# A nanobody against a ribosomal subunit interface protein

The target was a ribosomal subunit interface protein from Pseudomonadota: MQIQLNTDRNIHGDDRMAEIARGIVTAGLGSLAGRLTRVEVHLQDVNGHKGGPDDIRCAMEARPEGLQPLSVTETAASVEAALKGATAKLRRVLESTFGKHDTRHPH

The starting nanobody was: QVQLQESGGGLVQPGGSLTLSCAASGYTKRIFVYGWFRQAPGKENEGVAAIYVDFNATTYADSVKGRFTISRDNAKDTVYLRMNSLKPEDTAIYYCASTRRLSSKRSDMQYWGQGTQVTVSS

Computed backbone of the complex, before any changes:
């Protein structure tokens, strides 16, 4: 699973931030990460340093093998919370998607 | 709007230790990275260590790995640099810096302290 970090101009990330994001996404997806080719992570500071609740937006686009891309978004008060929240949403969407396509999984 | 105040510099013998402190005040919401930088006479300002606040994740210059430790008190807006096994080459003015960007690069730092002198001399 390849992870690509993109940031807006105001929140400009570096290679270390990309490593941190990879760790969070990999840990949050667990074994599901092995069924993805790529996850694009987009971080945005939606208030441009002016403050407010839930100022950080994280969008993720995942590419499951043999399926259409999936996207989720999360906003939160911190970068870590936005990353973890978006990863949790992505995991839920992937679990639902793979359950529908994997007819060998009884409920 | 953010002020940084370094302390803890001084004169120390080779092999000695110092701990630098950086107290942040003002509007520190959304400071994502704190860093330590140093400038020796006749040399360029270089990054030494940085901490990504939300993650408690760190990075170090190769020249200080294993000798220096950056840390942050979660209850305070205070960042530390513990320097062990000091060498004459570590002699410099040490600066605390911070940014609202997710980067530890010097060019991304937005707020700077006044610096504290560290001298390592036999």

Residues are numbered sequentially along each chain, without an antibody numbering scheme. All structures and binding effects described here were computed rather than measured.

The site centred on two target helices bearing Met17, Ile20, Ile24 and Val79. On one side lay the target's Ile11–Asp14 loop, followed by Asp15 and Arg16; on another, its strand residues Asp45 and Asp55. Initially, the binder's CDR2 covered the helices, CDR3 followed the loop, and CDR1 reached the acidic strands.

## The acidic edges and their neighbours

Step 1 combined V53D and S104R, which were expected to enhance affinity and gave a new parent sequence. Binder position 53 made no steady contact either way. In CDR3, Ser104 had hydrogen-bonded to target Asp14; arginine kept the backbone bond and formed salt bridges with both Asp14 and Asp15. This charge pairing probably outweighed the loss of CDR1 salt bridges to target Asp45 and Asp55.

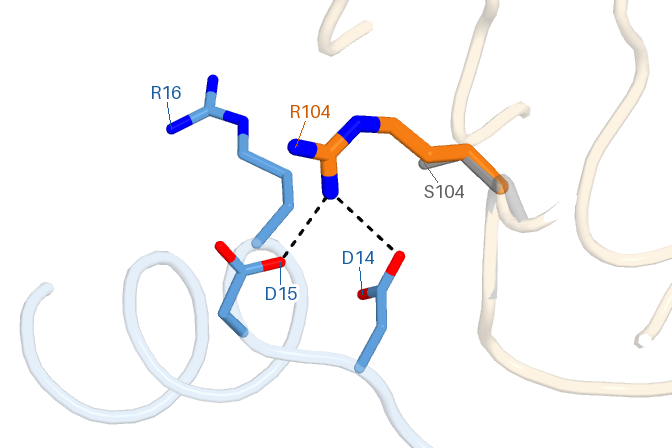
S104R beside target Asp14, Asp15 and Arg16, with the old side chain gray, the new one orange and target residues blue. These views use one predicted model apiece and draw its polar contacts as dashes; some don't hold up in repeat predictions, and the text doesn't count them.

In step 2, F32D and T58V were predicted to destabilize the complex greatly, and were discarded. Binder Phe32 had rested on target Ile56 and Val79, while Thr58 only grazed target Arg16. The variant could not be placed reliably, but a carboxylate would plausibly suit that nonpolar surface poorly.

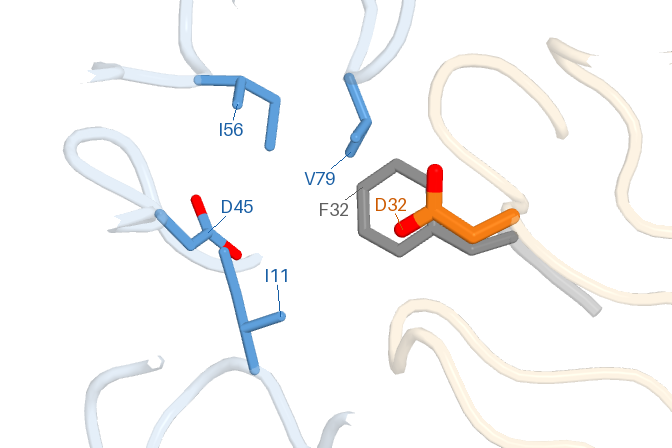
F32D with target Ile11, Asp45, Ile56 and Val79.

Step 3, R30P with A57V, left predicted affinity about unchanged, so the parent sequence stayed. Proline lost the hydrogen bond from binder Arg30 to the backbone of target Ala77, whereas valine reached target Ile20 better than alanine had. The effects may have cancelled, or both been small.

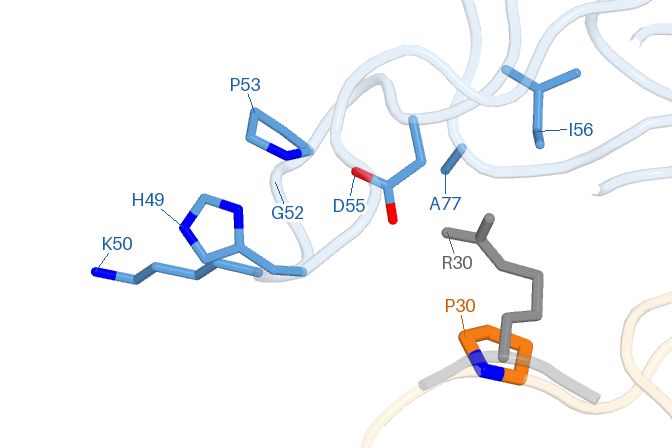
R30P near target His49, Asp55, Ile56 and Ala77.

R101K and R104Y, in step 4, were expected to reduce affinity sharply and were dropped. Lysine lost the packing of binder Arg101 on target His12. Uncharged tyrosine kept the backbone bond to target Asp14 but neither salt bridge. Binder Leu102 also lost several contacts, suggesting a general loosening of CDR3.

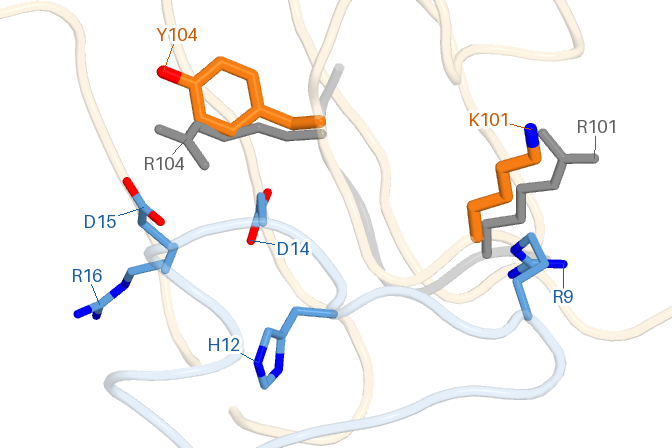
R104Y and R101K near target His12, Asp14, Asp15 and Arg16.

Step 5 introduced K29R and R101H, a pair predicted to stabilize the complex and carried forward. Binder Lys29 had only brushed the target's Gly48–Lys50 loop. Arginine, whose guanidinium offers several hydrogen-bond donors, bridged to target Asp45 and Asp55 and bonded to the backbone of Asn47 and Gly48. Binder His101 still lay against target His12, adding a bond to its backbone and packing on Ile11. Either change could have contributed.

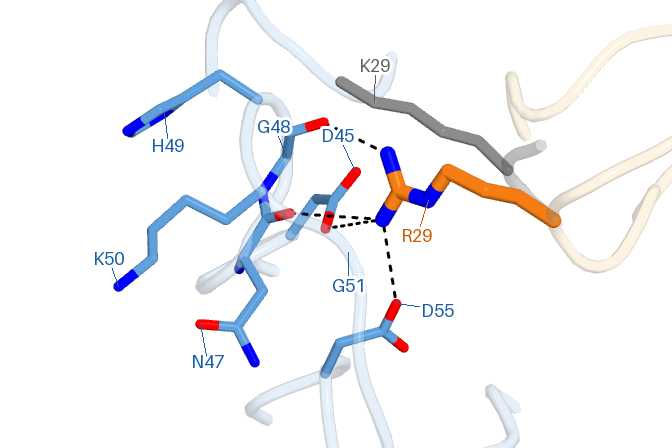
K29R among target Asp45, Asn47, Gly48 and Asp55.

## The hydrophobic centre

With R30Y and Y52F, step 6 was expected to reduce affinity severely, and the parent sequence was retained. Binder Arg30 had touched target Ser78. Binder Tyr52 had covered target Arg16, Met17 and Ile20 and hydrogen-bonded to Asp14. Phenylalanine lacks the hydroxyl for that bond, although without a reliable pose the cause remained uncertain.

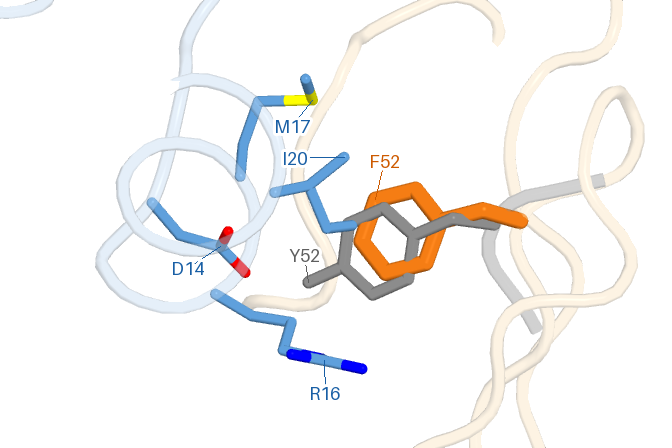
Y52F, overlaid on the parent sequence's pose, with target Asp14, Arg16, Met17 and Ile20.

Step 7 paired F32M with L102Q; these were predicted to destabilize the complex strongly and were set aside. Again, no dependable pose emerged. Binder Leu102 had nestled against target Ile11, Met17 and Val79, where a polar amide would probably be costly to bury. Methionine also removed the binder's flat ring from target Ile56 and Val79.

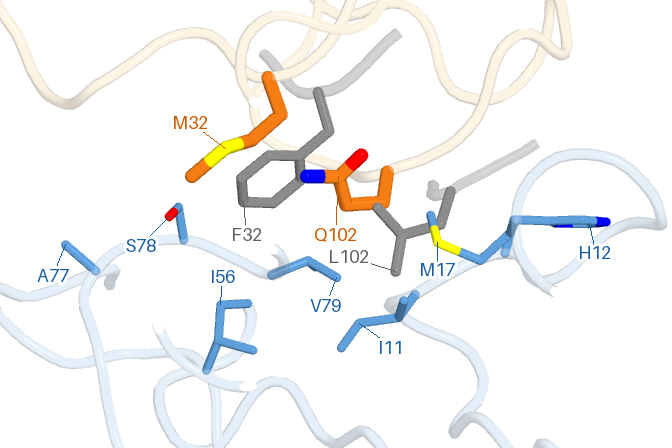
L102Q and F32M near target Ile11, Met17, Ile56 and Val79.

D54V and F55M, in step 8, were expected to enhance affinity and entered the parent sequence. Binder Asp54 had hydrogen-bonded to the backbone of target Val79 and Glu80. Valine gave up those bonds but reached target Met17 and Ile20, previously covered by binder Phe55. Met55 occupied a smaller patch, on target Ile24 and Glu80, with a backbone bond to Glu80. The two apparently shared out the nonpolar surface while removing a negative charge beside Glu80.

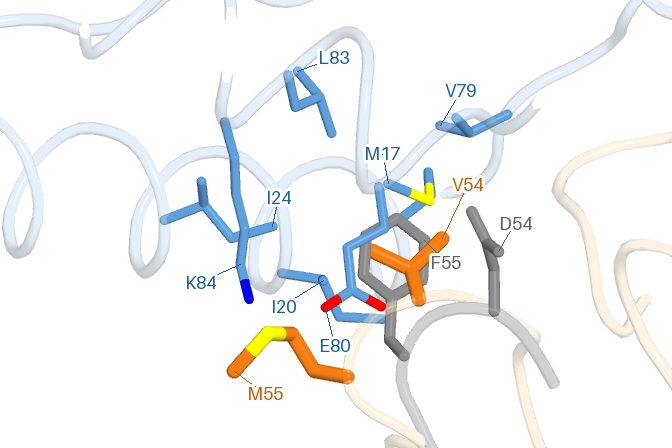
F55M and D54V against target Met17, Ile20, Ile24, Val79 and Glu80.

## The rim of the site

Step 9 brought T59D and D108Y, which were predicted to stabilize the complex and were kept. Like threonine, binder Asp59 lay against target Arg16, offering an opposite charge but no salt bridge. Tyr108 lost the aspartate's hydrogen bond to target His12 but still packed there, perhaps helped by its broad ring. Binder Arg29 also regained a bridge to target Asp55 that step 8 had cost.

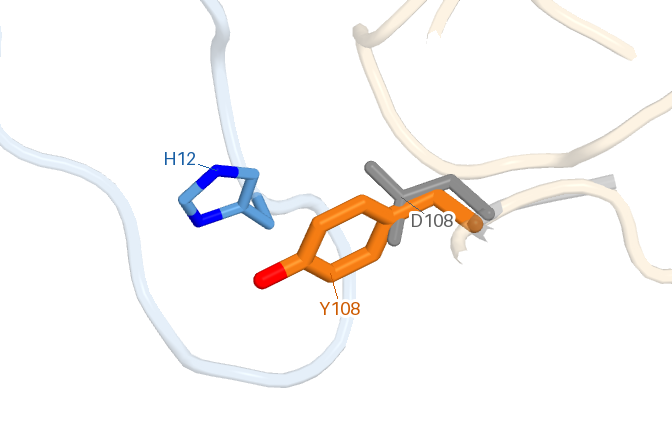
D108Y beside target His12.

In step 10, D59E and R100Y were expected to reduce affinity and were not adopted. The longer glutamate did form a salt bridge with target Arg16. However, binder Arg100 had paired with target Asp45, and tyrosine merely grazed Asn10 and Ile11. Binder Arg29 lost target Asp55 too, so the losses at the acidic strands may have outweighed the new bridge.

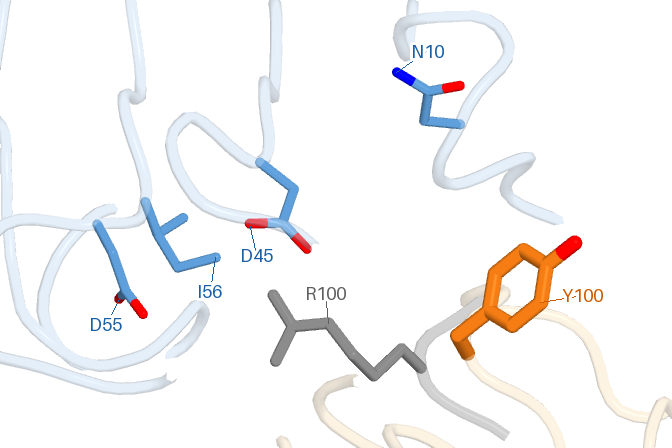
R100Y near target Asn10, Asp45, Asp55 and Ile56.

R30Q and S103G, the changes of step 11, were predicted to destabilize the complex, leaving the parent sequence in place. Glutamine lost binder Arg30's contact with target Ser78, and glycine lost most of Ser103's with target Asp14. Binder Arg29 also let go of target Asp45. Since Pro30 had been tolerated earlier, glycine's flexibility was a plausible contributor.

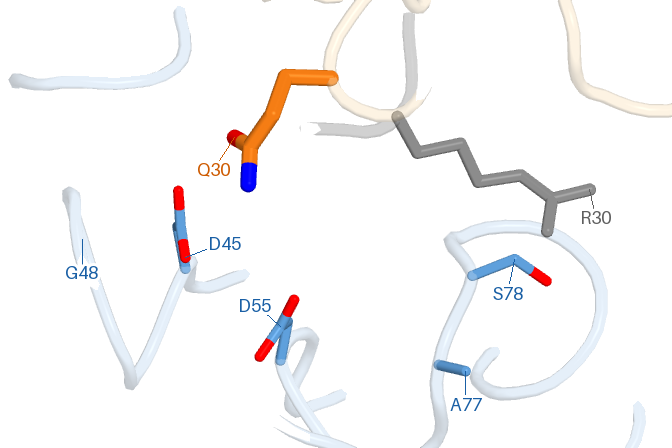
R30Q near target Asp45, Gly48, Asp55 and Ser78.

Step 12, R104E with Y108D, was expected to reduce affinity greatly and was rejected. Glutamate replaced the binder's salt bridges to target Asp14 and Asp15 with a like charge near Asp14. Binder Asp108 recovered its hydrogen bond to target His12, evidently too little to offset the probable repulsion.

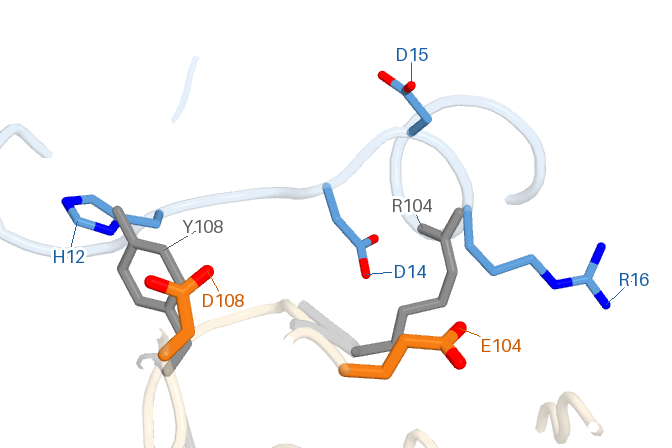
R104E and Y108D with target His12, Asp14, Asp15 and Arg16.

## The helical face and its flanking contacts

A large destabilization was predicted for step 13, R29S with M55L, and neither change was kept. Serine, short and neutral, lost binder Arg29's bridges to target Asp45 and Asp55, though Arg30 took over the latter. Branched leucine settled on target Ile20 and Val79, leaving methionine's place on Ile24, Glu80 and Lys84. Binder Phe32 and Tyr52 lost packing as well, suggesting a disturbed fit.

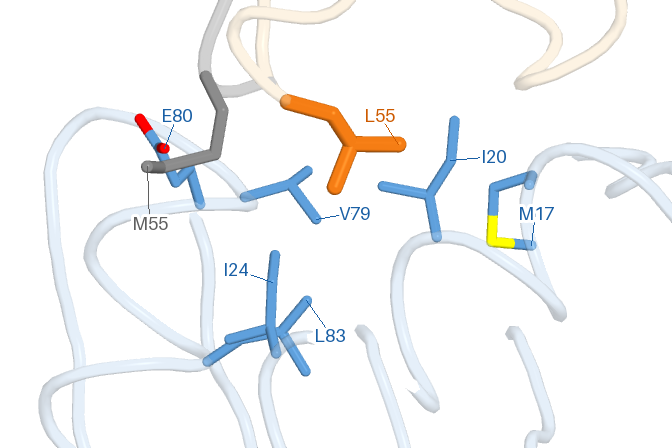
M55L, with the old binder overlaid on the new pose, near target Ile20, Ile24, Val79 and Glu80.

Step 14 tried R30Y and V54I, which were expected to reduce affinity markedly and went no further. Isoleucine touched the same helical residues as valine. Tyrosine left target Ser78 for Gly51, Gly52 and Asp55, while binder Arg29 lost target Asp45 and Gly48. Both Tyr30 variants fared badly, so the ring may have crowded its neighbour, though it was never tested alone.

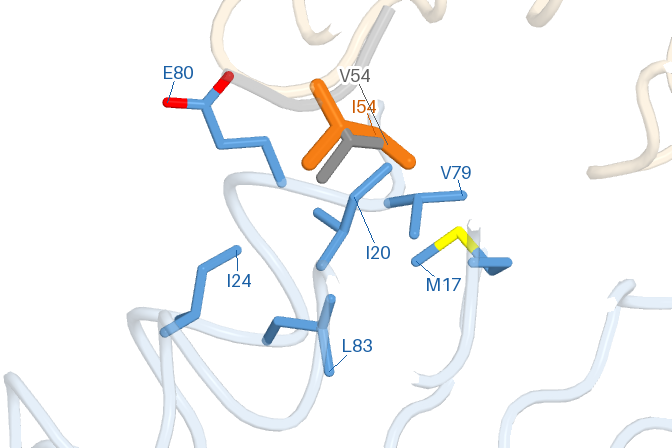
V54I against target Met17, Ile20, Val79 and Glu80.

H101L and R104S, in step 15, were predicted to destabilize the complex substantially and were abandoned. Leucine still packed on target His12 but lost histidine's hydrogen bond to the target backbone. Serine scarcely reached target Asp14, and both salt bridges vanished. Every replacement of binder Arg104 had thus accompanied a large predicted loss, pointing to its charge.

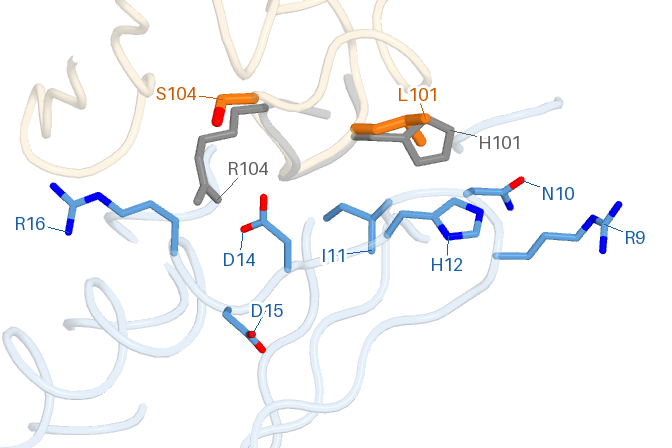
H101L and R104S near target Asn10, His12, Asp14 and Asp15.

In step 16, A57K and D59Y were expected to reduce affinity steeply, and the parent sequence stood. Lysine touched target Ile20 as alanine had, but brought positive charge near target Arg16, with which Tyr59 made no steady contact. The binder shifted and its Arg29 lost both salt bridges, possibly because of the added bulk or charge.

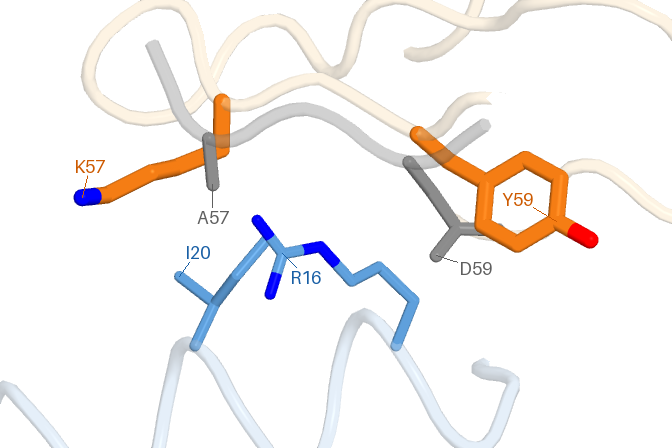
A57K and D59Y near target Arg16 and Ile20.

## What the target asked of a binder

The best design, from step 9, had a confidently modelled interface and was expected to bind far more strongly than the starting nanobody: QVQLQESGGGLVQPGGSLTLSCAASGYTRRIFVYGWFRQAPGKENEGVAAIYDVMNATDYADSVKGRFTISRDNAKDTVYLRMNSLKPEDTAIYYCASTRHLSRKRSYMQYWGQGTQVTVSS

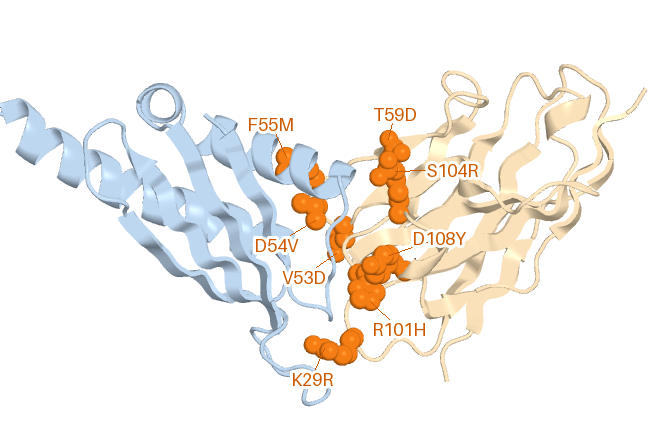
The whole final complex, with the target pale blue, the binder pale orange and side chains differing from the start as orange spheres.

Because changes came in pairs, individual roles remained inferences. The predictions favored a nonpolar centre, with binder Phe32, Val54, Met55 and Leu102 on the target's hydrophobic surface, and Tyr52 both packing and bonding to target Asp14. Around it they favored arginines facing the acidic patches: binder Arg104 at target Asp14 and Asp15, and binder Arg29 and Arg100 at the Asp45–Asp55 patch. Binder His101 and Tyr108 suited target His12, while a small residue at 57 and aspartate at 59 suited target Ile20 and Arg16.

The predictions argued against polar side chains at binder positions 32 and 102, loss of positive charge at 29, 100 or 104, tyrosine at 30, and bulky or basic residues at 57 and 59.